# Side-chain changes in an antibody Fv designed against a helix-turn-helix regulator

The target was a helix-turn-helix transcriptional regulator from an uncultured Sutterella species.

Target sequence: MNMLRKSPTTTKPKAAPKNEKYVTPKEAAEILSVSVRTIWNWAADPRKKQAGFPTAIRLSKSVTRFPRSEIQAFAEAMRAA

Starting Fv, numbered sequentially along each chain: VH: QVQLVQSGAEVKKPGSSVKVSCKASGGTIRSYLISWVRQAPGQGLEWMGWIYLKHNLANYAQKFQGRVIITADESSNTAYMELNSLKSEDTAVYYCAKGLYDSYSSSYENSKGAAEIWGQGTMVTVSS VL: DIVLTQTPLSLPVSLGDQASISCRSSQSLVEGLAANNLHWYLQKPGQSPKLLIYKVSNRASGVPDRFSGSGSGTDFTLKISRVEAEDLGVYFCSQNSPSLTITFGAGTKLELK

Predicted starting complex, target first:
């Protein structure tokens, strides 16, 4: 992996930061053509993690994100399989 | 046009391992999701797992988890399936296969989601 | 894992007959990029499997129109309107589940009476 994980220069993540590296559950659902409920079910499902569904990133109690590149990789695997 | 060419037949003793190769031509294996499927004599098709090198992803059927290792080498344009702790029940023809998904496709509708390109198969016989 | 149940396992026919093969899925195949990823393959003796029908009803390149696929949810059917000698062999359904696992039906051998 040639891309370093980028940390903001600020010391605190903000709720719902705009970031090309991350997607919301709603954005992930759109990319994968599933419901948001399905995104949450897959995030909790060890079999989806085995297949490469990304680990959710919890920024706060109520703010969850997924790495954009990993969601896109999973989408490509769904198309390729 | 893409082709998958597999290594030759092998005869193995129980307890040993086998590593079957699948060389791609007419395209770059890095961009392919390569599945491995086996077929025991007179029996049906059984999916073993796949590798998608571009994204460093692999997935295995539960039956084979812990015994199968699927890898790929971009420099030789070759995928591999290694099956360990062989038993007589592992006697089968082993296939590699891929669909026609093109990472340059602009829509999901160009994806067939199905294995259209198959290797010729590799017979692996496990006998004492 | 999703189980695909094919019936019949053996289908003796005369040339010119209509043939119908069923594939039933243990779970519905209706959501996501993997929705309706139910496919049919023909394997002739001594050959690798060849794709016939993808995504339930779409014929692969070069497949004659006497082959048709249908179904939704859990019940899927492959039909051959007039069997020809080149159609003999073993037919497999397969699915690519949302968990990105692949399963096959047990196969249906289409053979002459």
């Amino acid at each position: 992996m040639n891309m370093l994980r980028k940390s903001p220069t600020t010391t605190k993540p903000k709720a719902a930061p705009k970031n090309e590296k991350y997607v919301t559950p709603k954005e992930a659902a759109e990319i994968l053509s599933v419901s948001v409920r399905t995104i949450w079910n897959w995030a909790a499902d060890p079999r989806k993690k085995q297949a490469g569904f990304p680990t959710a990133i919890r920024l706060s109690k109520s703010v969850t994100r997924f790495p954009r590149s990993e969601i896109q990789a999973f989408a490509e695997a769904m198309r390729a399989a | 046009q893409v082709q998958l060419v597999q290594s030759g037949a092998e005869v193995k003793k129980p307890g040993s391992s086998v590593k079957v190769s699948c060389k791609a031509s007419g395209g770059t294996i890095r961009s392919y999701l390569i599945s491995w499927v086996r077929q025991a004599p007179g029996q049906g098709l059984e999916w073993m797992g796949w590798i998608y090198l571009k994204h460093n992803l692999a997935n295995y059927a539960q039956k084979f988890q812990g015994r199968v290792i699927i890898t790929a080498d971009e420099s030789s344009n070759t995928a591999y399936m290694e099956l360990n702790s062989l038993k007589s029940e592992d006697t089968a023809v082993y296939y590699c296969a891929k669909g026609l998904y093109d990472s340059y496709s602009s829509s999901y509708e160009n994806s067939k989601g199905a294995a259209e390109i198959w290797g010729q198969g590799t017979m692996v016989t496990v006998s004492s | 894992d999703i189980v695909l149940t094919q019936t019949p396992l053996s289908l003796p026919v005369s040339l010119g007959d209509q043939a119908s093969i069923s594939c039933r899925s243990s779970q519905s195949l209706v959501e996501g990029l993997a929705a309706n990823n139910l496919h049919w393959y023909l394997q002739k003796p001594g050959q690798s499997p060849k794709l016939l029908i993808y995504k339930v009803s779409n014929r692969a390149s070069g497949v004659p129109d006497r082959f048709s696929g249908s179904g939704s949810g859990t019940d899927f059917t492959l039909k051959i309107s007039r069997v020809e000698a080149e159609d003999l062999g073993v037919y497999f359904c397969s699915q690519n589940s949302p968990s990105l696992t692949i399963t096959f039906g047990a196969g249906t051998k289409l053979e002459l009476k």

All structures and binding outcomes described here were predicted by computer, and none was measured.

## 1. Heavy Y52F, L53P and A58I

The candidate carrying heavy Y52F, L53P and A58I was predicted to bind more strongly than the starting design and became the template for further changes. All three positions lay in CDR-H2. Heavy Tyr52 had hydrogen-bonded to target Glu76 and rested against Glu76, Ala77 and Ala80. Phenylalanine gave up the bond but kept the packing, suggesting that the ring mattered more than the hydroxyl on this alanine-rich helix. Heavy position 53 made no stable contact before or after, and Ile58 lost the alanine's marginal contact with target Gln50. The contacts did not explain the gain.

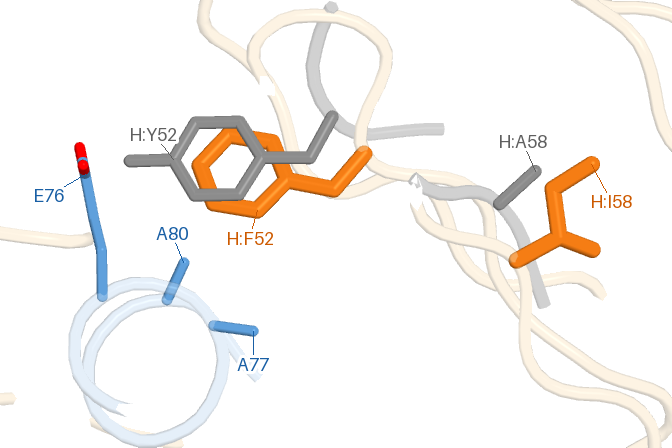
Heavy Y52F and A58I with target Glu76, Ala77 and Ala80, showing old side chains in gray, new ones in orange and target residues in blue. In every panel, a dashed line is a polar contact in that particular model; the description keeps to bonds found in a majority of the models.

## 2. Heavy S105R and light L29F

For heavy S105R with light L29F, the prediction was enhanced binding, and both changes entered the template. Neither position, in CDR-H3 and CDR-L1 respectively, engaged the target before or after. Elsewhere, light Glu31 gained a hydrogen bond to target Ser35, and light Ser99 gained packing against target Arg47 and a hydrogen bond to Lys48. Heavy Phe52 lost contact with target Ala80. The benefit may have come from an indirect adjustment of the loops, although neither change could be credited alone.

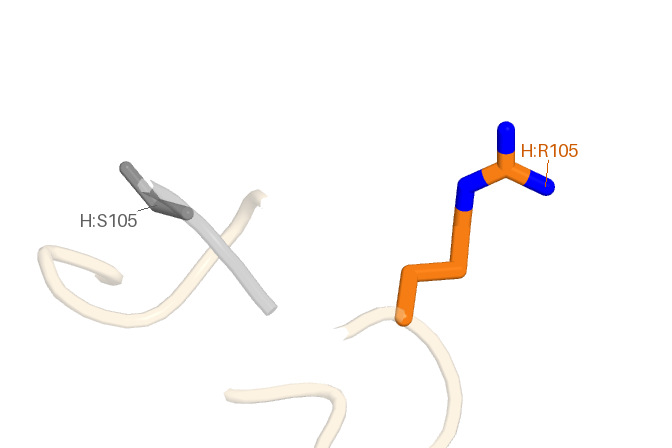
Heavy S105R, with the old binder superimposed on the new pose and no target residue near enough to draw.

## 3. Heavy F52L and Y101M, light A34R

Together, heavy F52L, heavy Y101M and light A34R pushed predicted binding sharply downward, and the template was kept. In the template, heavy Phe52 lay against target Glu76 and Ala77, while heavy Tyr101 in CDR-H3 hydrogen-bonded to target Glu76 and packed against Glu76, Arg79 and Ala80. Light Ala34 only grazed target Trp42 and Met78. The candidate could not be placed reliably on the target. Losing two aromatic rings and introducing a long, charged side chain beside nonpolar residues were both plausible causes.

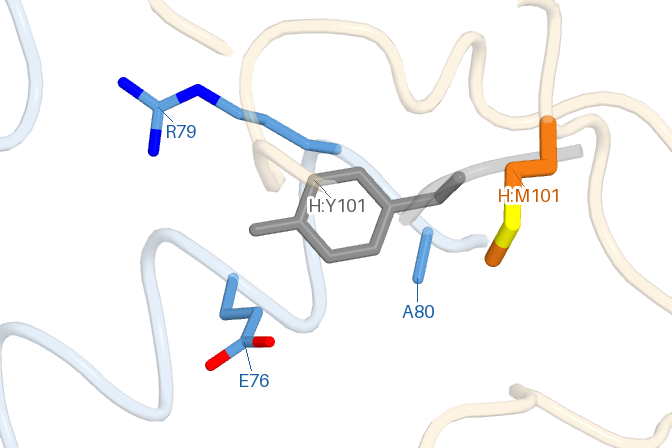
Heavy Y101M, overlaid on the template's pose, with target Glu76, Arg79 and Ala80.

## 4. Heavy E109K, light L33I and S99N

The candidate with heavy E109K, light L33I and light S99N was expected to bind about as strongly as the template and was not adopted. In CDR-L1, light Ile33 preserved the leucine's packing against target Ala75, Met78 and Arg79 but lost both the packing and the backbone hydrogen bond with target Leu32. Light Asn99 reproduced the serine's contacts with target Arg47 and Lys48, as another small polar residue might. Heavy Lys109 brushed target Arg79, whereas the glutamate had made no stable contact. The changes were either individually mild or offset one another.

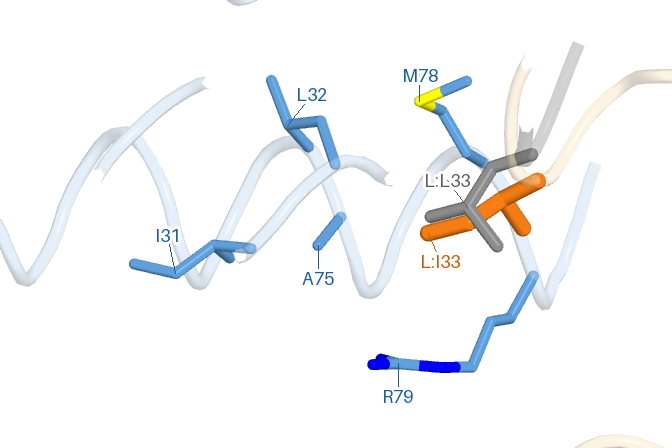
Light L33I with target Ile31, Leu32, Ala75, Met78 and Arg79.

## 5. Heavy H55Y and E109K, light A34G

When heavy H55Y, heavy E109K and light A34G were examined, the prediction was reduced binding, so the template stood. Heavy Tyr55 in CDR-H2 matched the histidine's packing against target Ala73 and Glu76 and its hydrogen bond to Glu76. Heavy position 109 stayed out of contact, and light Gly34 lost the alanine's faint contact with target Trp42. Elsewhere, heavy Leu33 parted from target Ala77, and light Ser99 lost its bond to target Lys48. A bulkier ring or a looser CDR-L1 could have disturbed the fit, but these effects were not separated.

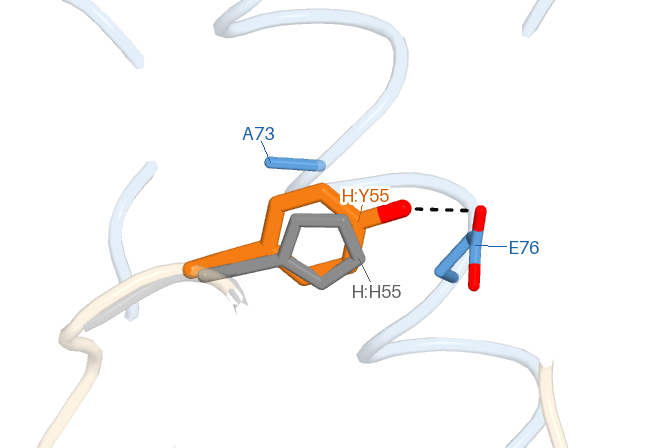
Heavy H55Y with target Ala73 and Glu76, the old binder superimposed on the new pose.

## 6. Heavy F52W and light E31R

Heavy F52W and light E31R drove predicted binding far downward, and neither was retained. No dependable complex emerged. In the template, light Glu31 packed against target Val34 and Thr38 and hydrogen-bonded to Thr38 and to both the backbone and side chain of Ser35. Such a cluster of donors suits a carboxylate, and arginine, itself a donor, would probably have been a poor substitute. Tryptophan may also have been too large for the place heavy Phe52 occupied against target Glu76 and Ala77.

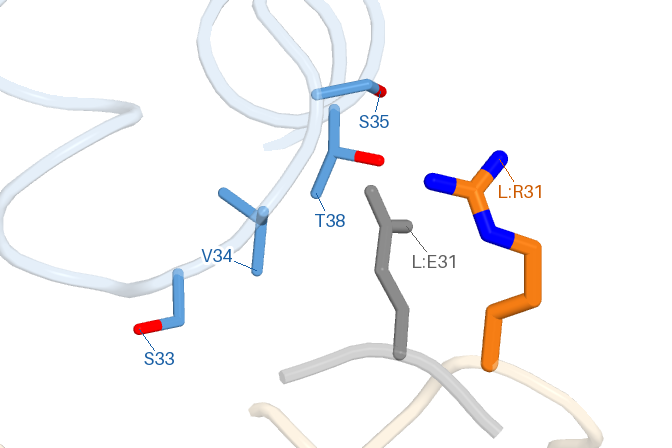
Light E31R, overlaid on the template's pose, with target Ser33, Val34, Ser35 and Thr38.

## 7. Heavy Y101I

The heavy Y101I candidate was predicted to bind much less strongly and was set aside. Isoleucine kept only the packing against target Ala80, losing the tyrosine's hydrogen bond to Glu76 and its packing against Glu76 and Arg79. Because this change was made alone, the loss could be assigned to it. Hydrophobicity was apparently insufficient here: a short, branched side chain probably could neither span the helix surface nor support CDR-H3 as the aromatic ring had.

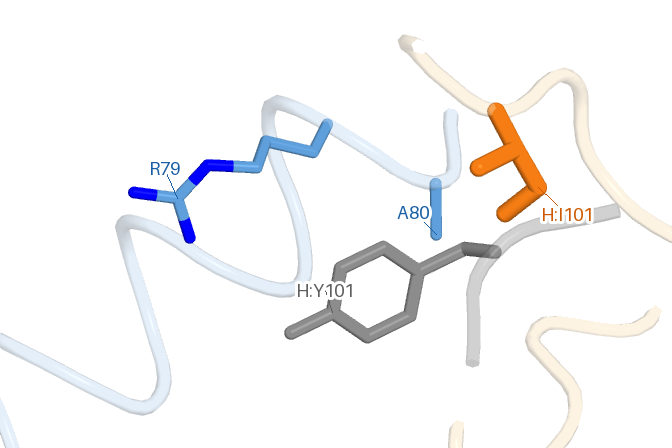
Heavy Y101I with target Arg79 and Ala80, the old binder superimposed on the new pose.

## 8. Heavy G113P and light L33I

For heavy G113P with light L33I, the prediction was greatly reduced binding, leaving the template unchanged. This time light Ile33 kept all the leucine's contacts. Heavy Pro113 in CDR-H3 lost the glycine's glancing contacts with target Arg79, Ala80 and Ala81. Heavy Tyr101 also disengaged from target Glu76, and light Ser99 lost its bond to target Lys48, although heavy Gln65 gained one to target Gln50. Since L33I had been tolerated in candidate 4, distortion of CDR-H3 by the rigid proline was the likelier cause, though it was not tested alone.

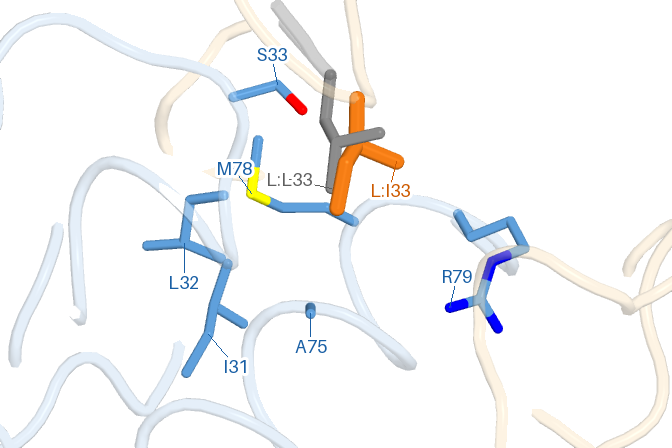
Light L33I with target Ile31, Leu32, Ser33, Ala75, Met78 and Arg79.

## 9. Heavy Y101N and S103R, light S99D

In combination, heavy Y101N, heavy S103R and light S99D sent predicted binding steeply downward and were discarded. Heavy Asn101 kept none of the tyrosine's contacts, and heavy Arg103 lost the serine's hydrogen bond to target Glu76. Light Asp99 formed salt bridges with target Arg47 and Lys48 but also approached the like charge of Asp45, while light Pro98 lost its packing against target Trp42. Any benefit from the salt bridges seemed to be outweighed by the repulsion, the lost contacts or both.

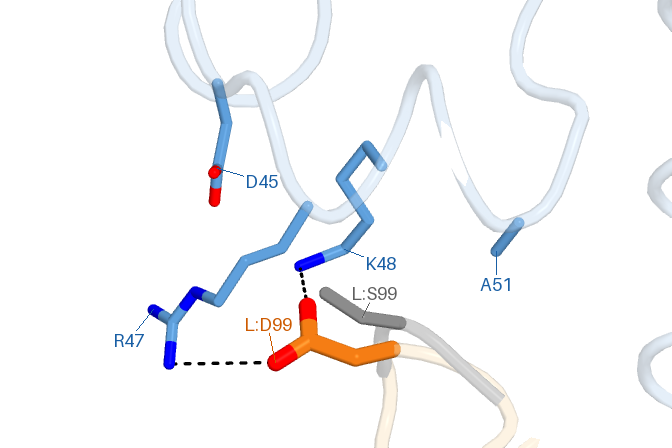
Light S99D with target Asp45, Arg47, Lys48 and Ala51.

## 10. Heavy Y101Q, light E31Y and S99D

The candidate bearing heavy Y101Q, light E31Y and light S99D was computed to bind far less strongly, and the template remained. Its position on the target was too uncertain for new contacts to be assigned. Glutamine removed the ring at heavy position 101, tyrosine replaced the light-chain carboxylate that had held target Ser35 and Thr38, and light Asp99 may again have approached target Asp45. Any of these could have contributed.

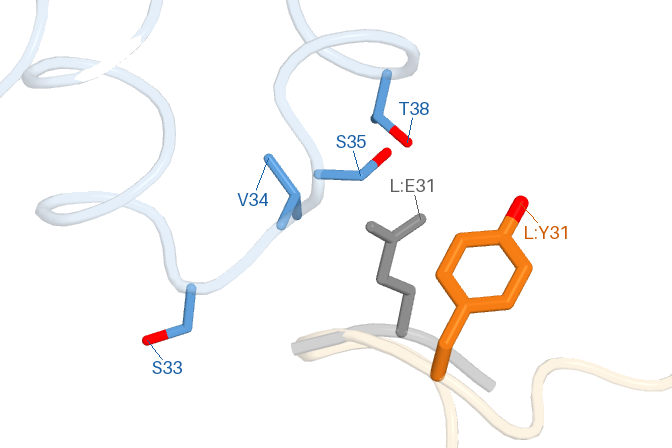
Light E31Y with target Ser33, Val34, Ser35 and Thr38.

## 11. Light N96L

Examined alone, light N96L was predicted to enhance binding, and it joined the template. Light Asn96 in CDR-L3 had hydrogen-bonded to the backbone of target Ala81. Leucine exchanged that bond for packing against target Met78 and Ala81, and heavy Phe52 regained contact with target Ala80. Covering these nonpolar side chains was probably worth more than a hydrogen bond for which water could compete.

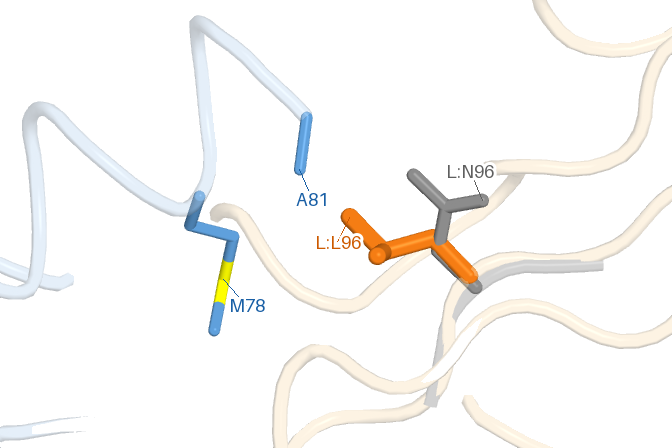
Light N96L with target Met78 and Ala81, the old binder superimposed on the new pose.

## 12. Heavy F52V and Y101T, light L96Y

Heavy F52V, heavy Y101T and light L96Y moved predicted binding far below that of the template and were not carried forward. No reliable bound arrangement was obtained. Small, branched residues replaced the two heavy-chain rings that had together covered target Glu76, Ala77, Arg79 and Ala80, and light Tyr96 may have been too bulky for the leucine's place beside target Met78 and Ala81. The result agreed with candidate 7 but could not be attributed to one position.

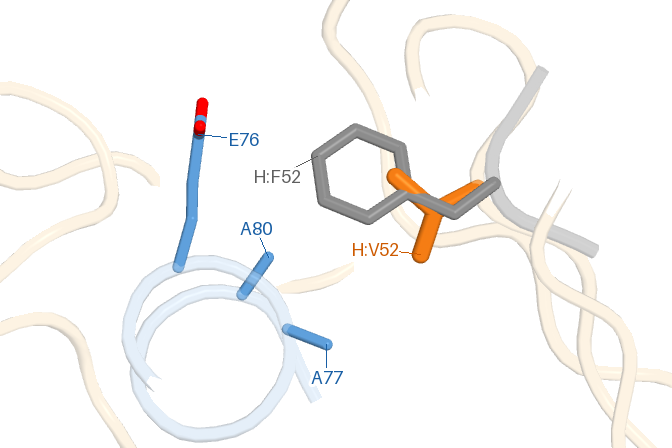
Heavy F52V, overlaid on the template's pose, with target Glu76, Ala77 and Ala80.

## 13. Heavy F52Y and N59T

The candidate with heavy F52Y and N59T was predicted to bind less strongly, so the template was kept. Heavy Tyr52 recovered its original hydrogen bond to target Glu76 and retained the ring's packing. Heavy Thr59 only skimmed target Gln50 and Ala51, whereas the asparagine had packed against Ala51, and light Ser99 lost its bond to target Lys48. As in candidate 1, the hydroxyl offered no evident advantage, although the threonine could equally have caused the decline.

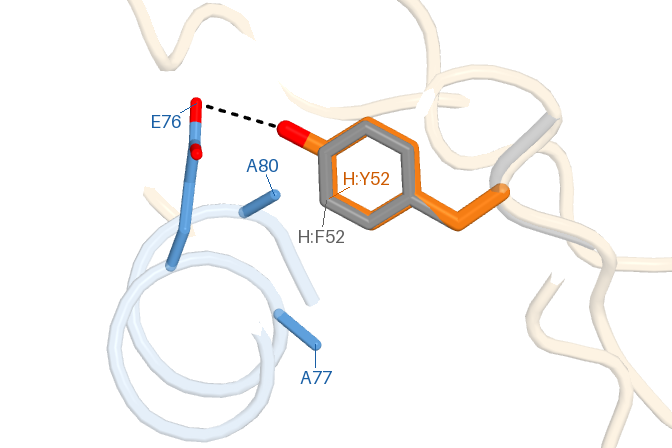
Heavy F52Y with target Glu76, Ala77 and Ala80.

## 14. Heavy S111G, A115S and E116Q

For heavy S111G, A115S and E116Q, the prediction was enhanced binding, and this candidate became the template. None of the new CDR-H3 residues held a stable contact, and of the old ones only Ser111 had grazed the target, at Arg79. Heavy Leu100, however, gained a backbone-to-backbone hydrogen bond with target Ala80. Meanwhile, heavy Phe52 lost contact with that alanine, and heavy Tyr101 lost its bond and packing with target Glu76. The loop may have settled differently against the end of the helix, which suggested that the value of Tyr101 did not rest solely on reaching Glu76.

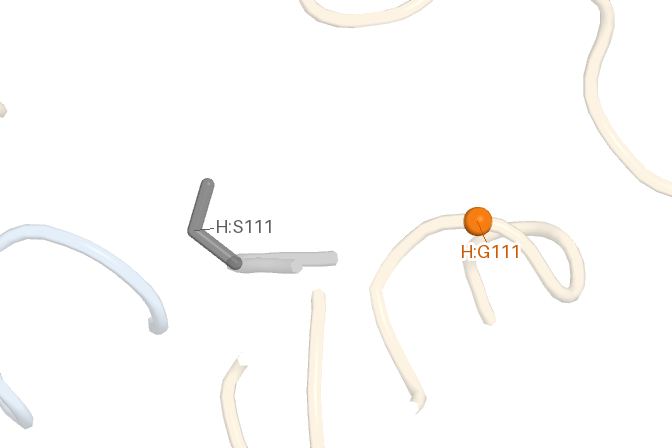
Heavy S111G, with the old binder superimposed on the new pose and no target residue near enough to draw.

## 15. Light N37S

On its own, light N37S pushed predicted binding downward and was not adopted. Light Asn37 in CDR-L1 had made only slight contact with target Met78, and serine lost it. Light Ala34 and Pro98 both lost their packing against target Trp42, as did light Leu96 against target Met78. New contacts of light Ala34 with target Met78 and heavy Leu57 with target Ala73 evidently did not compensate. The asparagine probably helped to position the neighbouring light-chain loops.

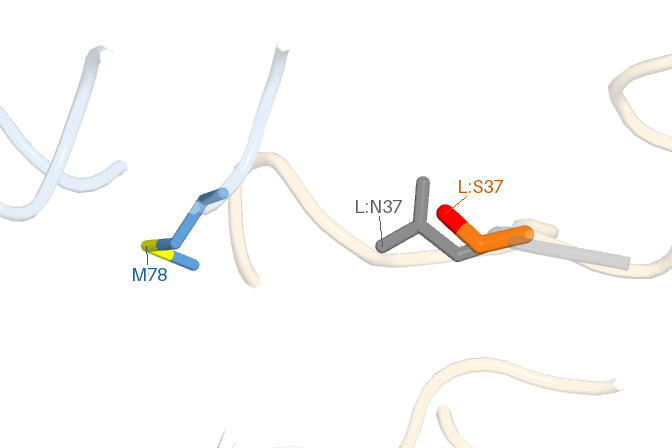
Light N37S with target Met78.

## The resulting design and the preferences of the target

Candidate 14 was the best design overall, with a confidently modelled interface and far stronger predicted binding than the starting Fv. It carried heavy Y52F, L53P, A58I, S105R, S111G, A115S and E116Q, together with light L29F and N96L.

Final sequence: VH: QVQLVQSGAEVKKPGSSVKVSCKASGGTIRSYLISWVRQAPGQGLEWMGWIFPKHNLINYAQKFQGRVIITADESSNTAYMELNSLKSEDTAVYYCAKGLYDSYRSSYENGKGASQIWGQGTMVTVSS VL: DIVLTQTPLSLPVSLGDQASISCRSSQSFVEGLAANNLHWYLQKPGQSPKLLIYKVSNRASGVPDRFSGSGSGTDFTLKISRVEAEDLGVYFCSQLSPSLTITFGAGTKLELK

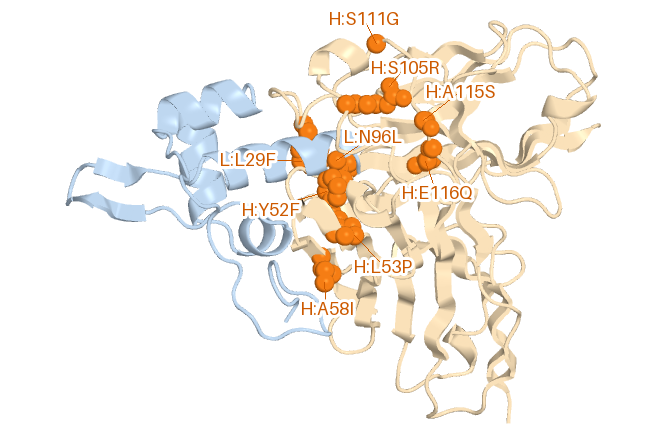
The whole final complex, with the target in pale blue, the binder in pale orange and side chains that differ from the start as orange spheres.

The predictions favored nonpolar coverage of the target's C-terminal helix. Light Leu33, Leu96 and Leu100 converged on target Met78, and leucine at light position 96 was the only gain traced to a single change. Heavy Leu33 covered target Ala77, Ala80 and Ala81, beside heavy Phe52 on target Glu76 and Ala77. Light Ala34 and Pro98 added packing against target Trp42.

Polar sites called for matching partners. The favored arrangement placed heavy Lys54 and His55 against target Glu76, the carboxylate of light Glu31 at target Ser35 and Thr38, and a small, neutral polar residue at light position 99 beside target Arg47 and Lys48. Backbone hydrogen bonds joined light Gly32 and Leu33 to target Ser33 and Leu32, respectively, and heavy Leu100 to target Ala80.

The predictions also favored keeping heavy Tyr101 and light Asn37, although neither was among the main contacts of the final interface. Every candidate that replaced the tyrosine fared far worse. With less certainty, because these changes came only in combinations, they argued against replacing light Glu31, placing aspartate at light position 99 or proline at heavy position 113, and exchanging heavy Phe52 for an aliphatic residue or tryptophan.